# Mutational analysis of a nanobody designed against a DUF6894 protein

The target was a DUF6894 domain-containing protein from Alphaproteobacteria.

Target sequence: MPYYSFDLVVGEEFKNQGGIILEDIEVASDRADQLACELSQVKPELQQRGCAVRVTDRDQNEVYRTPLDPVPAWQR

Starting nanobody, numbered sequentially along the chain: QVQLQESGGGLVQPGGSLRLSCAASGSLFGIKSMGWYRQTPGNQRELVATIFNTGYTNYADSLKGRFTISRENAENTVYLQMNSLKPEDTAIYYCKYRTLDYGREIYEYWGQGTQVTVSS

Modelled complex:
């Protein structure tokens, strides 16, 4: 089963949130969405700063990214 | 209500190619990923390929190099280019779109399926 790593993105900095073995990329993307929601709630100072959670695979390719402030692009 | 419609399936000889298309008949908001799945009778649907909102693509291991997923930038249309087809690729192919709303809820939309038959 593939390994995924999760980073909190603040500007150009990446703050590792840990990694885990998950069934596939769709599961990893769902986990990233949950983590973004949790970080926004636990650390409200990160809201409205363009922060995101990104998912990387074992080769450090960015496979998914989700903002802490979830505003769909078509609505902006 | 949004409907997804696949096209491009059919009968093809081993070694041949097909290009599947999937288009939405309505407005979709917050598209997170678009993908293709396939299913044979008596089995679960299996992931074939996914393309994410970042542009990253993911493929089932056994299909890398033969299948290519892509999307049209100005439209919510996803494609699957299938090359070097084998009889074991025979299945119903489904497109799936996944969206994420403000409440962090994921919604999934499935197409009706298109039959791909690779005759030996």
């Amino acid at each position: 089963m593939p390994y995924y790593s999760f980073d909190l993105v603040v500007g150009e900095e990446f703050k590792n949130q840990g990694g885990i073995i998950l069934e596939d990329i769709e599961v990893a993307s769902d986990r990233a969405d949950q983590l973004a929601c949790e970080l926004s709630q636990v650390k409200p100072e990160l809201q409205q700063r363009g922060c995101a959670v990104r998912v990387t695979d074992r080769d450090q390719n960015e496979v998914y990214r989700t903002p802490l402030d979830p505003v769909p692009a078509w609505q902006r | 209500q949004v409907q997804l419609q696949e096209s491009g399936g059919g009968l093809v000889q081993p070694g041949g190619s097909l290009r599947l298309s999937c288009a939405a008949s309505g407005s979709l908001f917050g598209i997170k990923s678009m993908g293709w799945y396939r299913q044979t009778p008596g089995n679960q649907r299996e992931l074939v390929a996914t393309i994410f909102n970042t542009g990253y693509t993911n493929y089932a291991d056994s299909l890398k190099g033969r299948f290519t997923i892509s999307r049209e930038n100005a439209e919510n249309t996803v494609y699957l280019q299938m090359n070097s087809l084998k009889p074991e690729d025979t299945a119903i192919y489904y497109c799936k779109y996944r969206t994420l709303d403000y409440g962090r809820e994921i919604y999934e939309y499935w197409g009706q399926g298109t039959q791909v038959t690779v005759s030996s």

All structures and outcomes described here were predicted by computation rather than measured.

## 1. Thr50→Arg/Leu100→Ile

The binder mutant Thr50→Arg/Leu100→Ile ranked far higher than the starting design and became the reference. In CDR2, Thr50 had only grazed target Glu26, whereas the longer, positively charged arginine packed against it and formed a salt bridge. CDR3 position 100 remained peripheral. The binder shifted, and its Ser33 replaced its Tyr37 as a hydrogen-bond partner of Glu26. The new charge pair plausibly contributed, although neither mutation was tested alone.

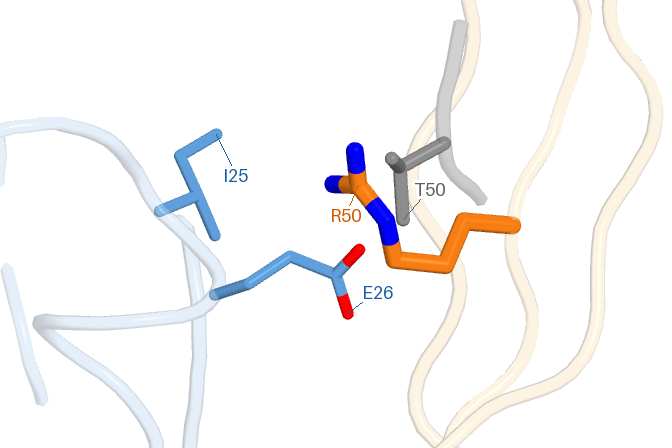
Thr50→Arg near target Ile25 and Glu26, with the old side chain in gray, the new one in orange and target residues in blue. Throughout, dashed lines are the polar contacts of just the one model drawn; only those that persist from model to model count as bonds in the text.

## 2. Ile31→Arg/Phe52→Leu/Asn53→Lys/Tyr56→Asn

With Ile31→Arg/Phe52→Leu/Asn53→Lys/Tyr56→Asn, the modelled interaction became much weaker, and the reference was kept. Tyr56 in CDR2 had lain along target residues Glu62 to Arg65, but the smaller asparagine found no lasting partner. Binder positions 31 and 53 lost target Trp74, and position 52 moved toward Ile25 and Glu26 as the pose changed. Lys53 paired with target Asp30 and Asp33 while binder Lys32 lost those same salt bridges, suggesting that the added charge merely displaced an existing one.

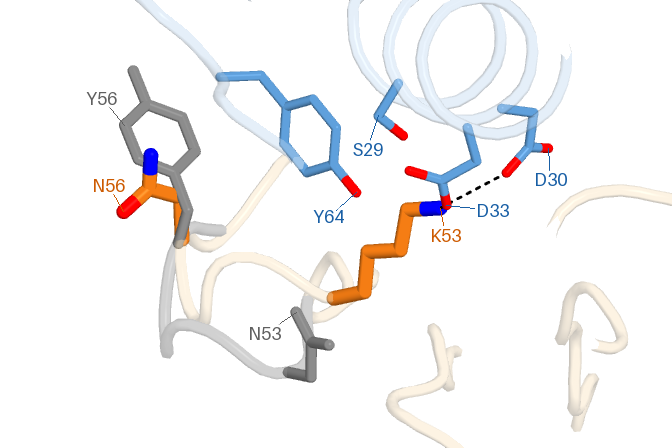
Asn53→Lys/Tyr56→Asn with target Ser29, Asp30, Asp33 and Tyr64, the old binder superposed on the new pose.

## 3. Asn58→Asp

Asn58→Asp ranked higher and was carried forward. This CDR2 position gave up a hydrogen bond to the target Val63 backbone and was left just brushing Ile25, so its own contacts did not explain the gain. The accompanying change in pose may have mattered: binder Phe29 reached target Pro72 and binder Lys32 engaged Tyr64, although Ser33 and Phe52 of the binder lost contacts.

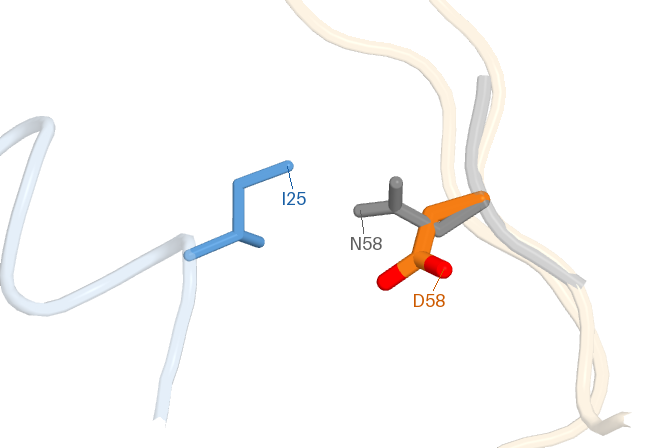
Asn58→Asp near target Ile25, the old binder superposed on the new pose.

## 4. Glu108→Asp

Glu108→Asp was expected to hurt binding and was not retained. Neither acid at this CDR3 position contacted the target consistently. Shortening the side chain coincided with the loss of packing between binder Phe52 and target Glu26, so any effect was probably indirect.

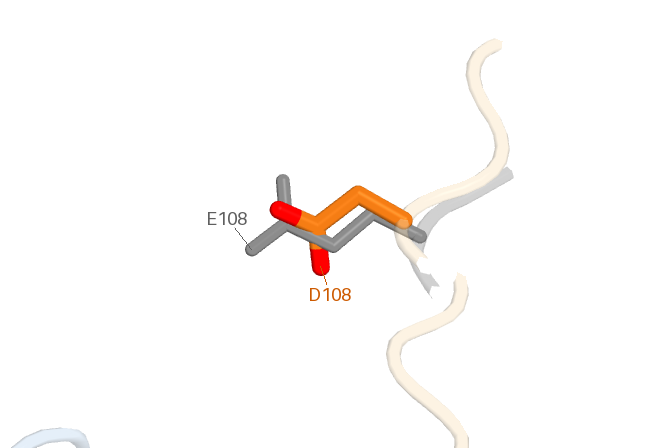
Glu108→Asp, with no target residue close enough to be drawn.

## 5. Glu105→Ala

Glu105→Ala left the ranking essentially unchanged, and the reference stood. Neither residue made a persistent target contact, which suggested that this CDR3 charge mattered little to the interface.

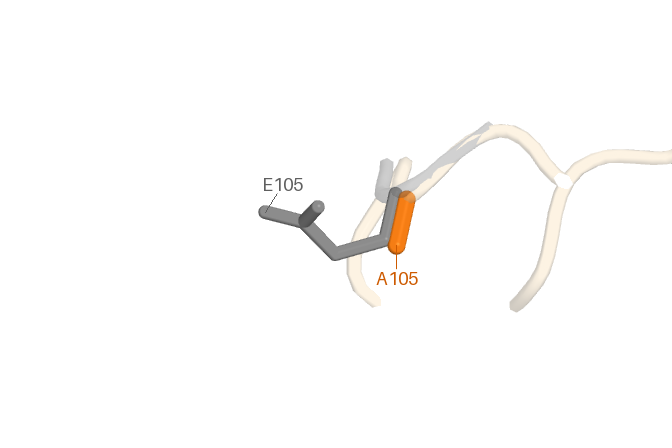
Glu105→Ala, with no target residue within drawing range.

## 6. Gly30→Arg/Ser33→Leu/Phe52→Ser/Tyr102→Trp

Gly30→Arg/Ser33→Leu/Phe52→Ser/Tyr102→Trp strengthened the modelled interaction, and this mutant became the reference. Two marginal CDR1 positions joined the interface. Arg30 formed a salt bridge with target Asp33, hydrogen-bonded to Thr66 and rested on Pro67, while Leu33 packed against target Ile25 and Glu26.

In CDR2, Ser52 exchanged the phenyl ring's packing for a hydrogen bond to the target Val63 backbone. In CDR3, Trp102 covered target Pro70, Val71 and Pro72, as tyrosine had. Binder Arg50 moved from target Glu26 to Asp24 and Ile25. The added CDR1 contacts offered a reasonable explanation, but the gain could not be assigned to one mutation.

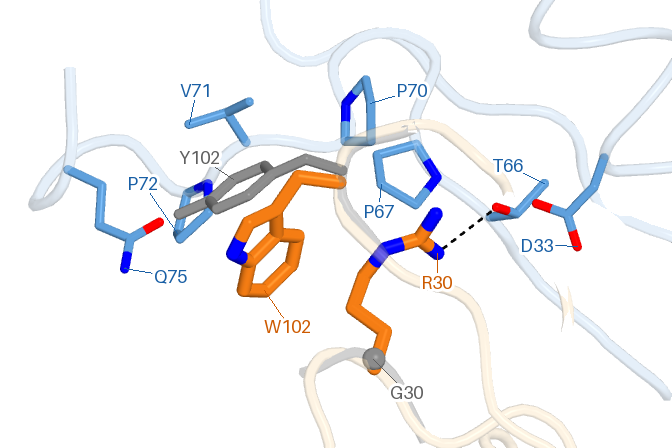
Gly30→Arg/Tyr102→Trp with target Asp33, Thr66, Pro67 and Pro70 to Pro72.

## 7. Ser52→Asp

Ser52→Asp ranked far lower and was discarded. The mutant could not be placed reliably on the target, so its contacts were unknown. Serine had hydrogen-bonded to the target Val63 backbone; a carboxylate cannot donate a hydrogen bond and may have been costly to bury against this acidic target.

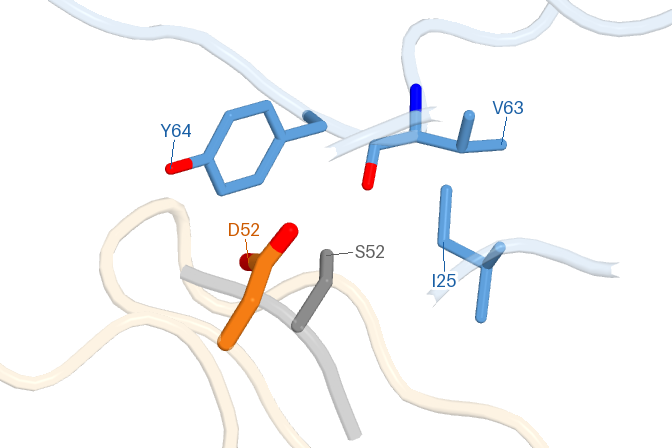
Ser52→Asp with target Ile25, Val63 and Tyr64.

## 8. Ser52→Thr

Ser52→Thr ranked about level with the reference, which kept serine. Threonine preserved the hydrogen bond to the target Val63 backbone and added packing there, while binder Leu33 and Tyr56 lost their packing against target Ile25. Either small hydroxyl-bearing residue appeared to suit the site.

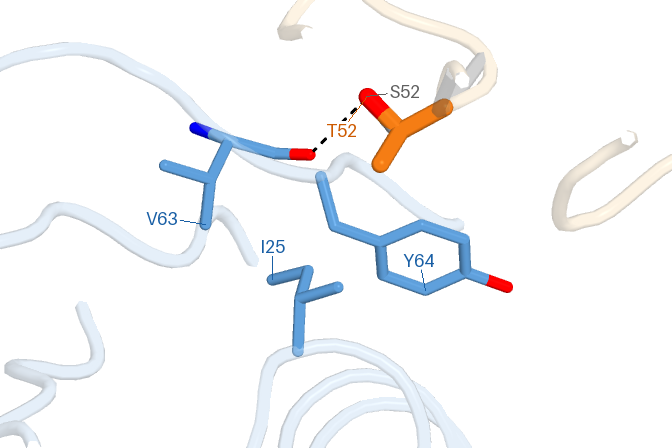
Ser52→Thr with target Ile25, Val63 and Tyr64.

## 9. Arg30→Leu/Lys32→His/Thr54→Leu/Arg98→Lys

Arg30→Leu/Lys32→His/Thr54→Leu/Arg98→Lys was expected to hurt binding greatly and was rejected. Leu30 retained only the packing against target Pro67. His32 still reached target Tyr64 but lacked lysine's bonds to Ser29, Asp30 and Asp33. Leu54, having no hydroxyl, lost the hydrogen bonds to the target backbone at Glu62 and Val63. Binder Lys98 and Arg50 picked up salt bridges, apparently too little to offset the polar contacts removed from CDR1 and CDR2.

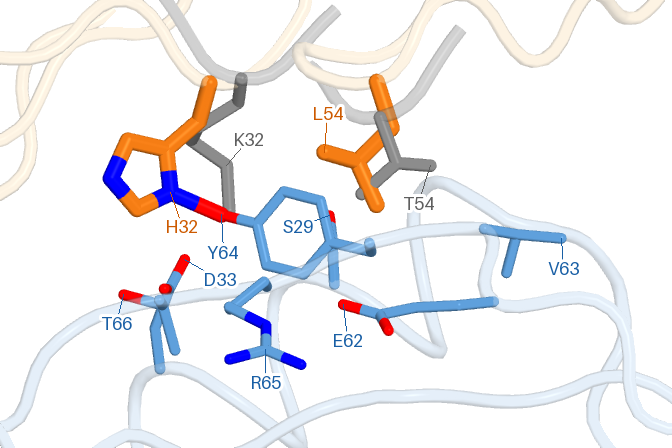
Lys32→His/Thr54→Leu with target Ser29, Asp33 and Glu62 to Thr66.

## 10. Arg30→Lys/Tyr56→Pro

The double mutant Arg30→Lys/Tyr56→Pro ranked far lower, leaving the reference in place. Despite its charge, Lys30 reproduced neither arginine's salt bridge to target Asp33 nor its hydrogen bond to Thr66. Pro56 kept target Val63 but lost Ile25 and Asn61, and its rigid ring may also have strained CDR2. The two effects could not be separated.

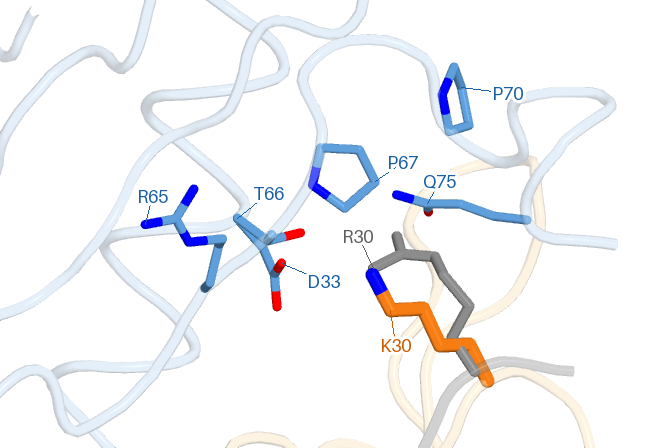
Arg30→Lys with target Asp33, Arg65, Thr66 and Pro67.

## 11. Lys32→Pro/Leu33→Ile/Arg50→Leu/Arg104→Gln

Lys32→Pro/Leu33→Ile/Arg50→Leu/Arg104→Gln sharply weakened the modelled interaction and was not adopted. Pro32 and Gln104 fell out of regular contact, removing salt bridges to target Asp30 and Asp33 along with neighbouring hydrogen bonds. Leu50 could not pair with target Asp24, while Ile33 still packed against the target in the shifted pose. Removing so much positive charge opposite an acidic surface was a likely cause, though proline may also have distorted CDR1.

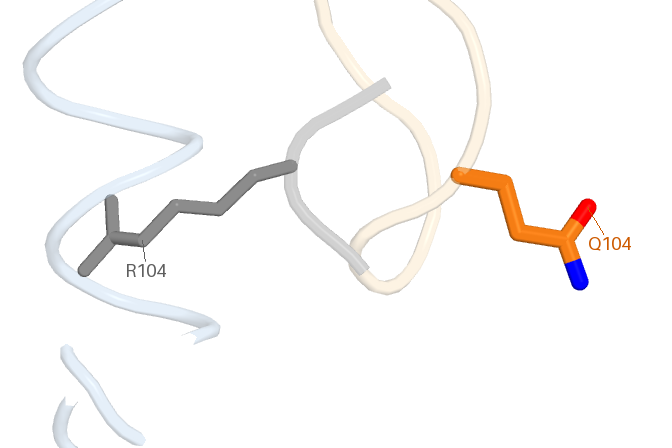
Arg104→Gln, the old binder superposed on the new pose, with no target residue near enough to show.

## 12. Ser52→Gly/Asn53→Asp

Ser52→Gly/Asn53→Asp ranked lower and was set aside. Gly52 lost the hydrogen bond to the target Val63 backbone. Asn53 had packed against target Tyr64 and bonded to the Arg65 backbone, whereas aspartate only skimmed them. Binder Lys32 also lost hydrogen bonds. Both mutations removed a side-chain donor, consistent with CDR2 holding this target strand through its backbone.

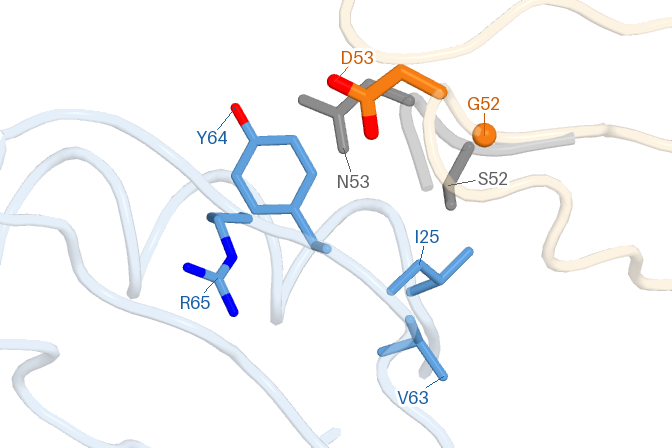
Ser52→Gly/Asn53→Asp with target Ile25, Val63, Tyr64 and Arg65.

## 13. Arg104→Phe

Arg104→Phe was expected neither to help nor to hurt, and arginine was retained. The ring packed against target Asp33, Ala36, Cys37 and Pro70, without arginine's salt bridge to Asp33 or its backbone bonds to Pro67 and Leu68. Binder Arg30 also lost its bridge to Asp33. Aromatic packing seemed able to substitute for polar contacts at this CDR3 position.

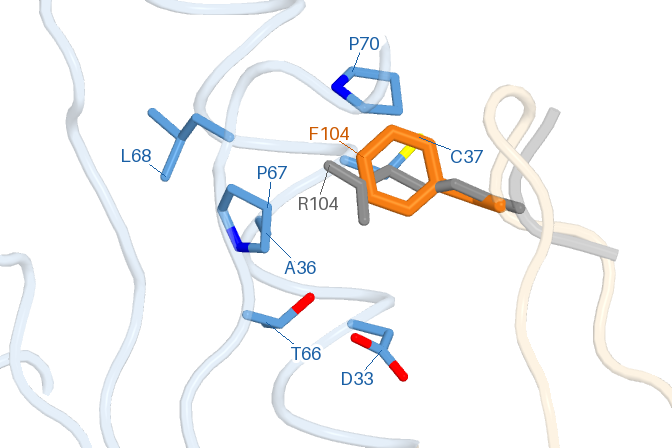
Arg104→Phe with target Asp33, Ala36, Cys37, Pro67, Leu68 and Pro70.

## 14. Asp101→Glu

The ranking hardly moved with Asp101→Glu, and the reference was unchanged. This CDR3 residue lost a glancing contact with target Pro70. Binder Phe29 gained packing along target Pro70 to Pro72, without evident benefit.

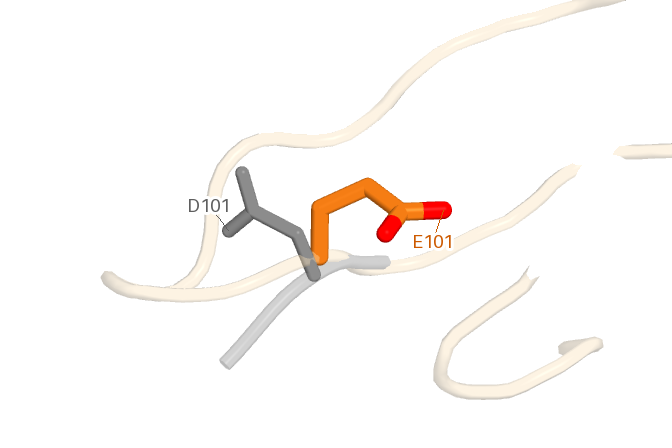
Asp101→Glu, with no target residue close enough to be drawn.

## 15. Trp102→Tyr

The reversion Trp102→Tyr left the modelled interaction about as strong, and tryptophan stayed. Tyrosine contacted target Val71 and Gln75 instead of spanning Pro70 to Pro72. Either aromatic residue appeared adequate against this loop, implying that tryptophan was not the main source of the gain in mutant 6.

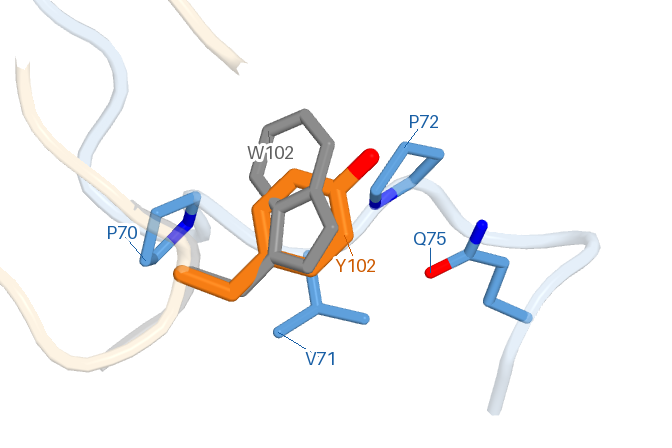
Trp102→Tyr with target Pro70, Val71, Pro72 and Gln75.

## 16. Tyr56→Trp

Tyr56→Trp ranked alongside the reference and did not replace it. The indole retained packing against target Ile25 and Val63 but not Asn61, and binder Trp102 lost target Pro70. Tyrosine was apparently already large enough for this hydrophobic patch.

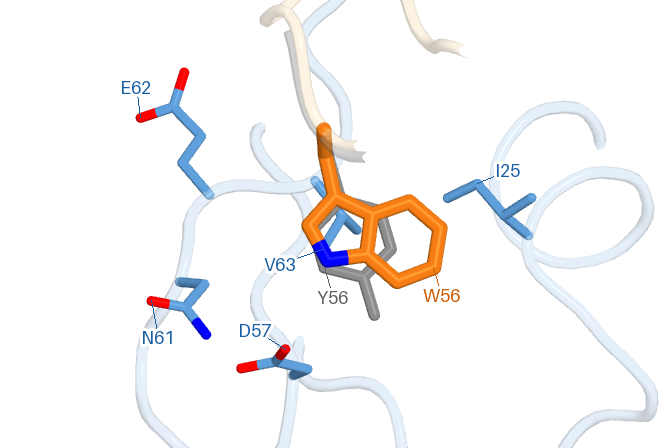
Tyr56→Trp with target Ile25, Asn61, Glu62 and Val63.

## 17. Arg104→Tyr

Arg104→Tyr made no appreciable difference to predicted binding and was not carried forward. Tyrosine lay against target Asp33 and Cys37 and kept a hydrogen bond to the Leu68 backbone, while binder Arg30 again lost its salt bridge. As with phenylalanine, a large side chain seemed sufficient here without a charge.

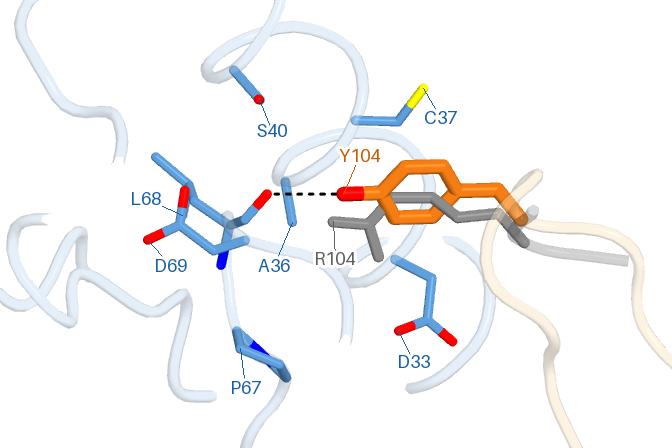
Arg104→Tyr with target Asp33, Ala36, Cys37, Pro67 and Leu68.

## 18. Arg98→His

With Arg98→His the ranking was much the same, so the reference remained. In CDR3, arginine's salt bridges to target Glu26 and Asp30 gave way to a hydrogen bond from histidine to Asp30. Binder Arg50 formed a salt bridge with Glu26, which may have compensated.

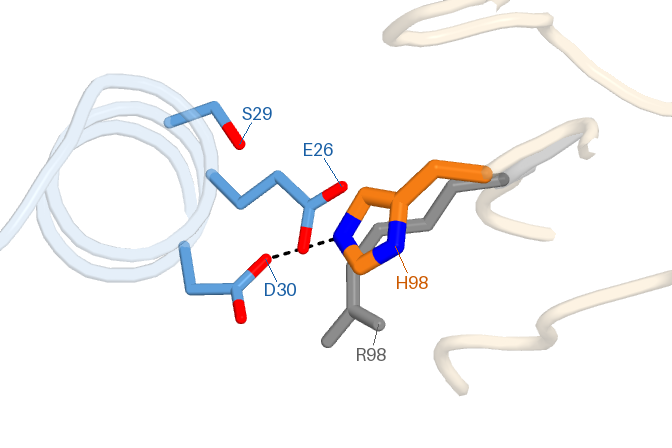
Arg98→His with target Glu26, Ser29 and Asp30.

## 19. Ile100→Phe

Ile100→Phe was predicted to be roughly neutral and was not kept. The larger CDR3 side chain stayed against target Asp33 and extended to Pro70. Binder Phe29 and Arg30 also reached Pro70, but Trp102 left it, and Arg30 surrendered its bonds to target Asp33 and Thr66. These exchanges appeared to cancel.

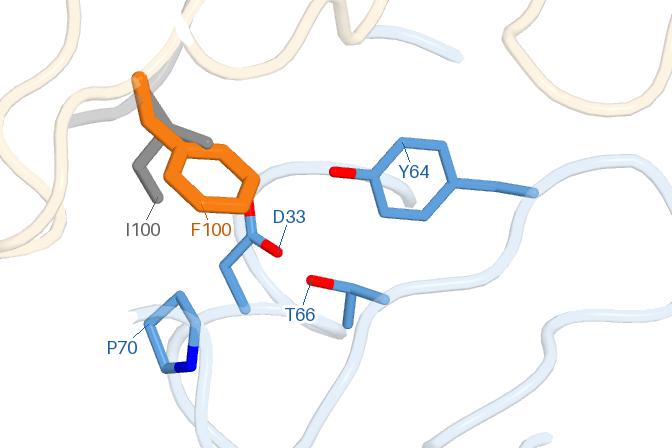
Ile100→Phe with target Asp33, Tyr64, Thr66 and Pro70.

## Final design and target preferences

Mutant 6 was the best design overall, ranking far higher than the start with a confidently predicted interface. It carried Gly30→Arg/Ser33→Leu/Thr50→Arg/Phe52→Ser/Asn58→Asp/Leu100→Ile/Tyr102→Trp.

Final sequence: QVQLQESGGGLVQPGGSLRLSCAASGSLFRIKLMGWYRQTPGNQRELVARISNTGYTDYADSLKGRFTISRENAENTVYLQMNSLKPEDTAIYYCKYRTIDWGREIYEYWGQGTQVTVSS

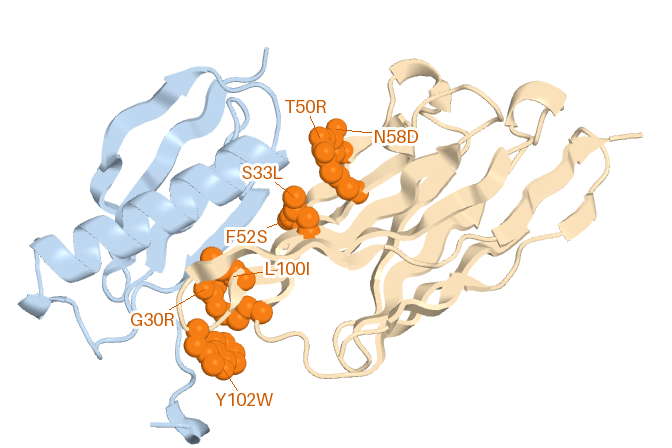
The final complex, with the target in pale blue, the binder in pale orange and side chains that differ from the start as orange spheres.

The predictions favored long, positively charged side chains facing the target's acidic stretch of Asp24, Glu26, Asp30 and Asp33. Binder Arg30, Lys32, Arg50, Lys96, Arg98 and Arg104 supplied them, with Leu33 packing alongside. Not every salt bridge was needed, since histidine was tolerated at position 98 and phenylalanine or tyrosine at 104. Every mutant that replaced Arg30 or Lys32 ranked far lower, although each carried other mutations too.

Along the target backbone from Glu62 to Arg65, the models favored small, neutral hydrogen-bond donors in CDR2: serine or threonine at 52, asparagine at 53 and threonine at 54. Tyrosine or tryptophan suited both binder position 56, against target Ile25 and Val63, and position 102, against the loop around target Val71. Extra bulk at binder positions 56 or 100 brought no predicted advantage.

The predictions argued most directly against aspartate at binder position 52 and, less strongly, at 108, although it was favored at 58. They also disfavored combinations that removed the CDR2 donors, stripped several positive charges, put proline at 32 or 56, or gave up the aromatic ring at 56.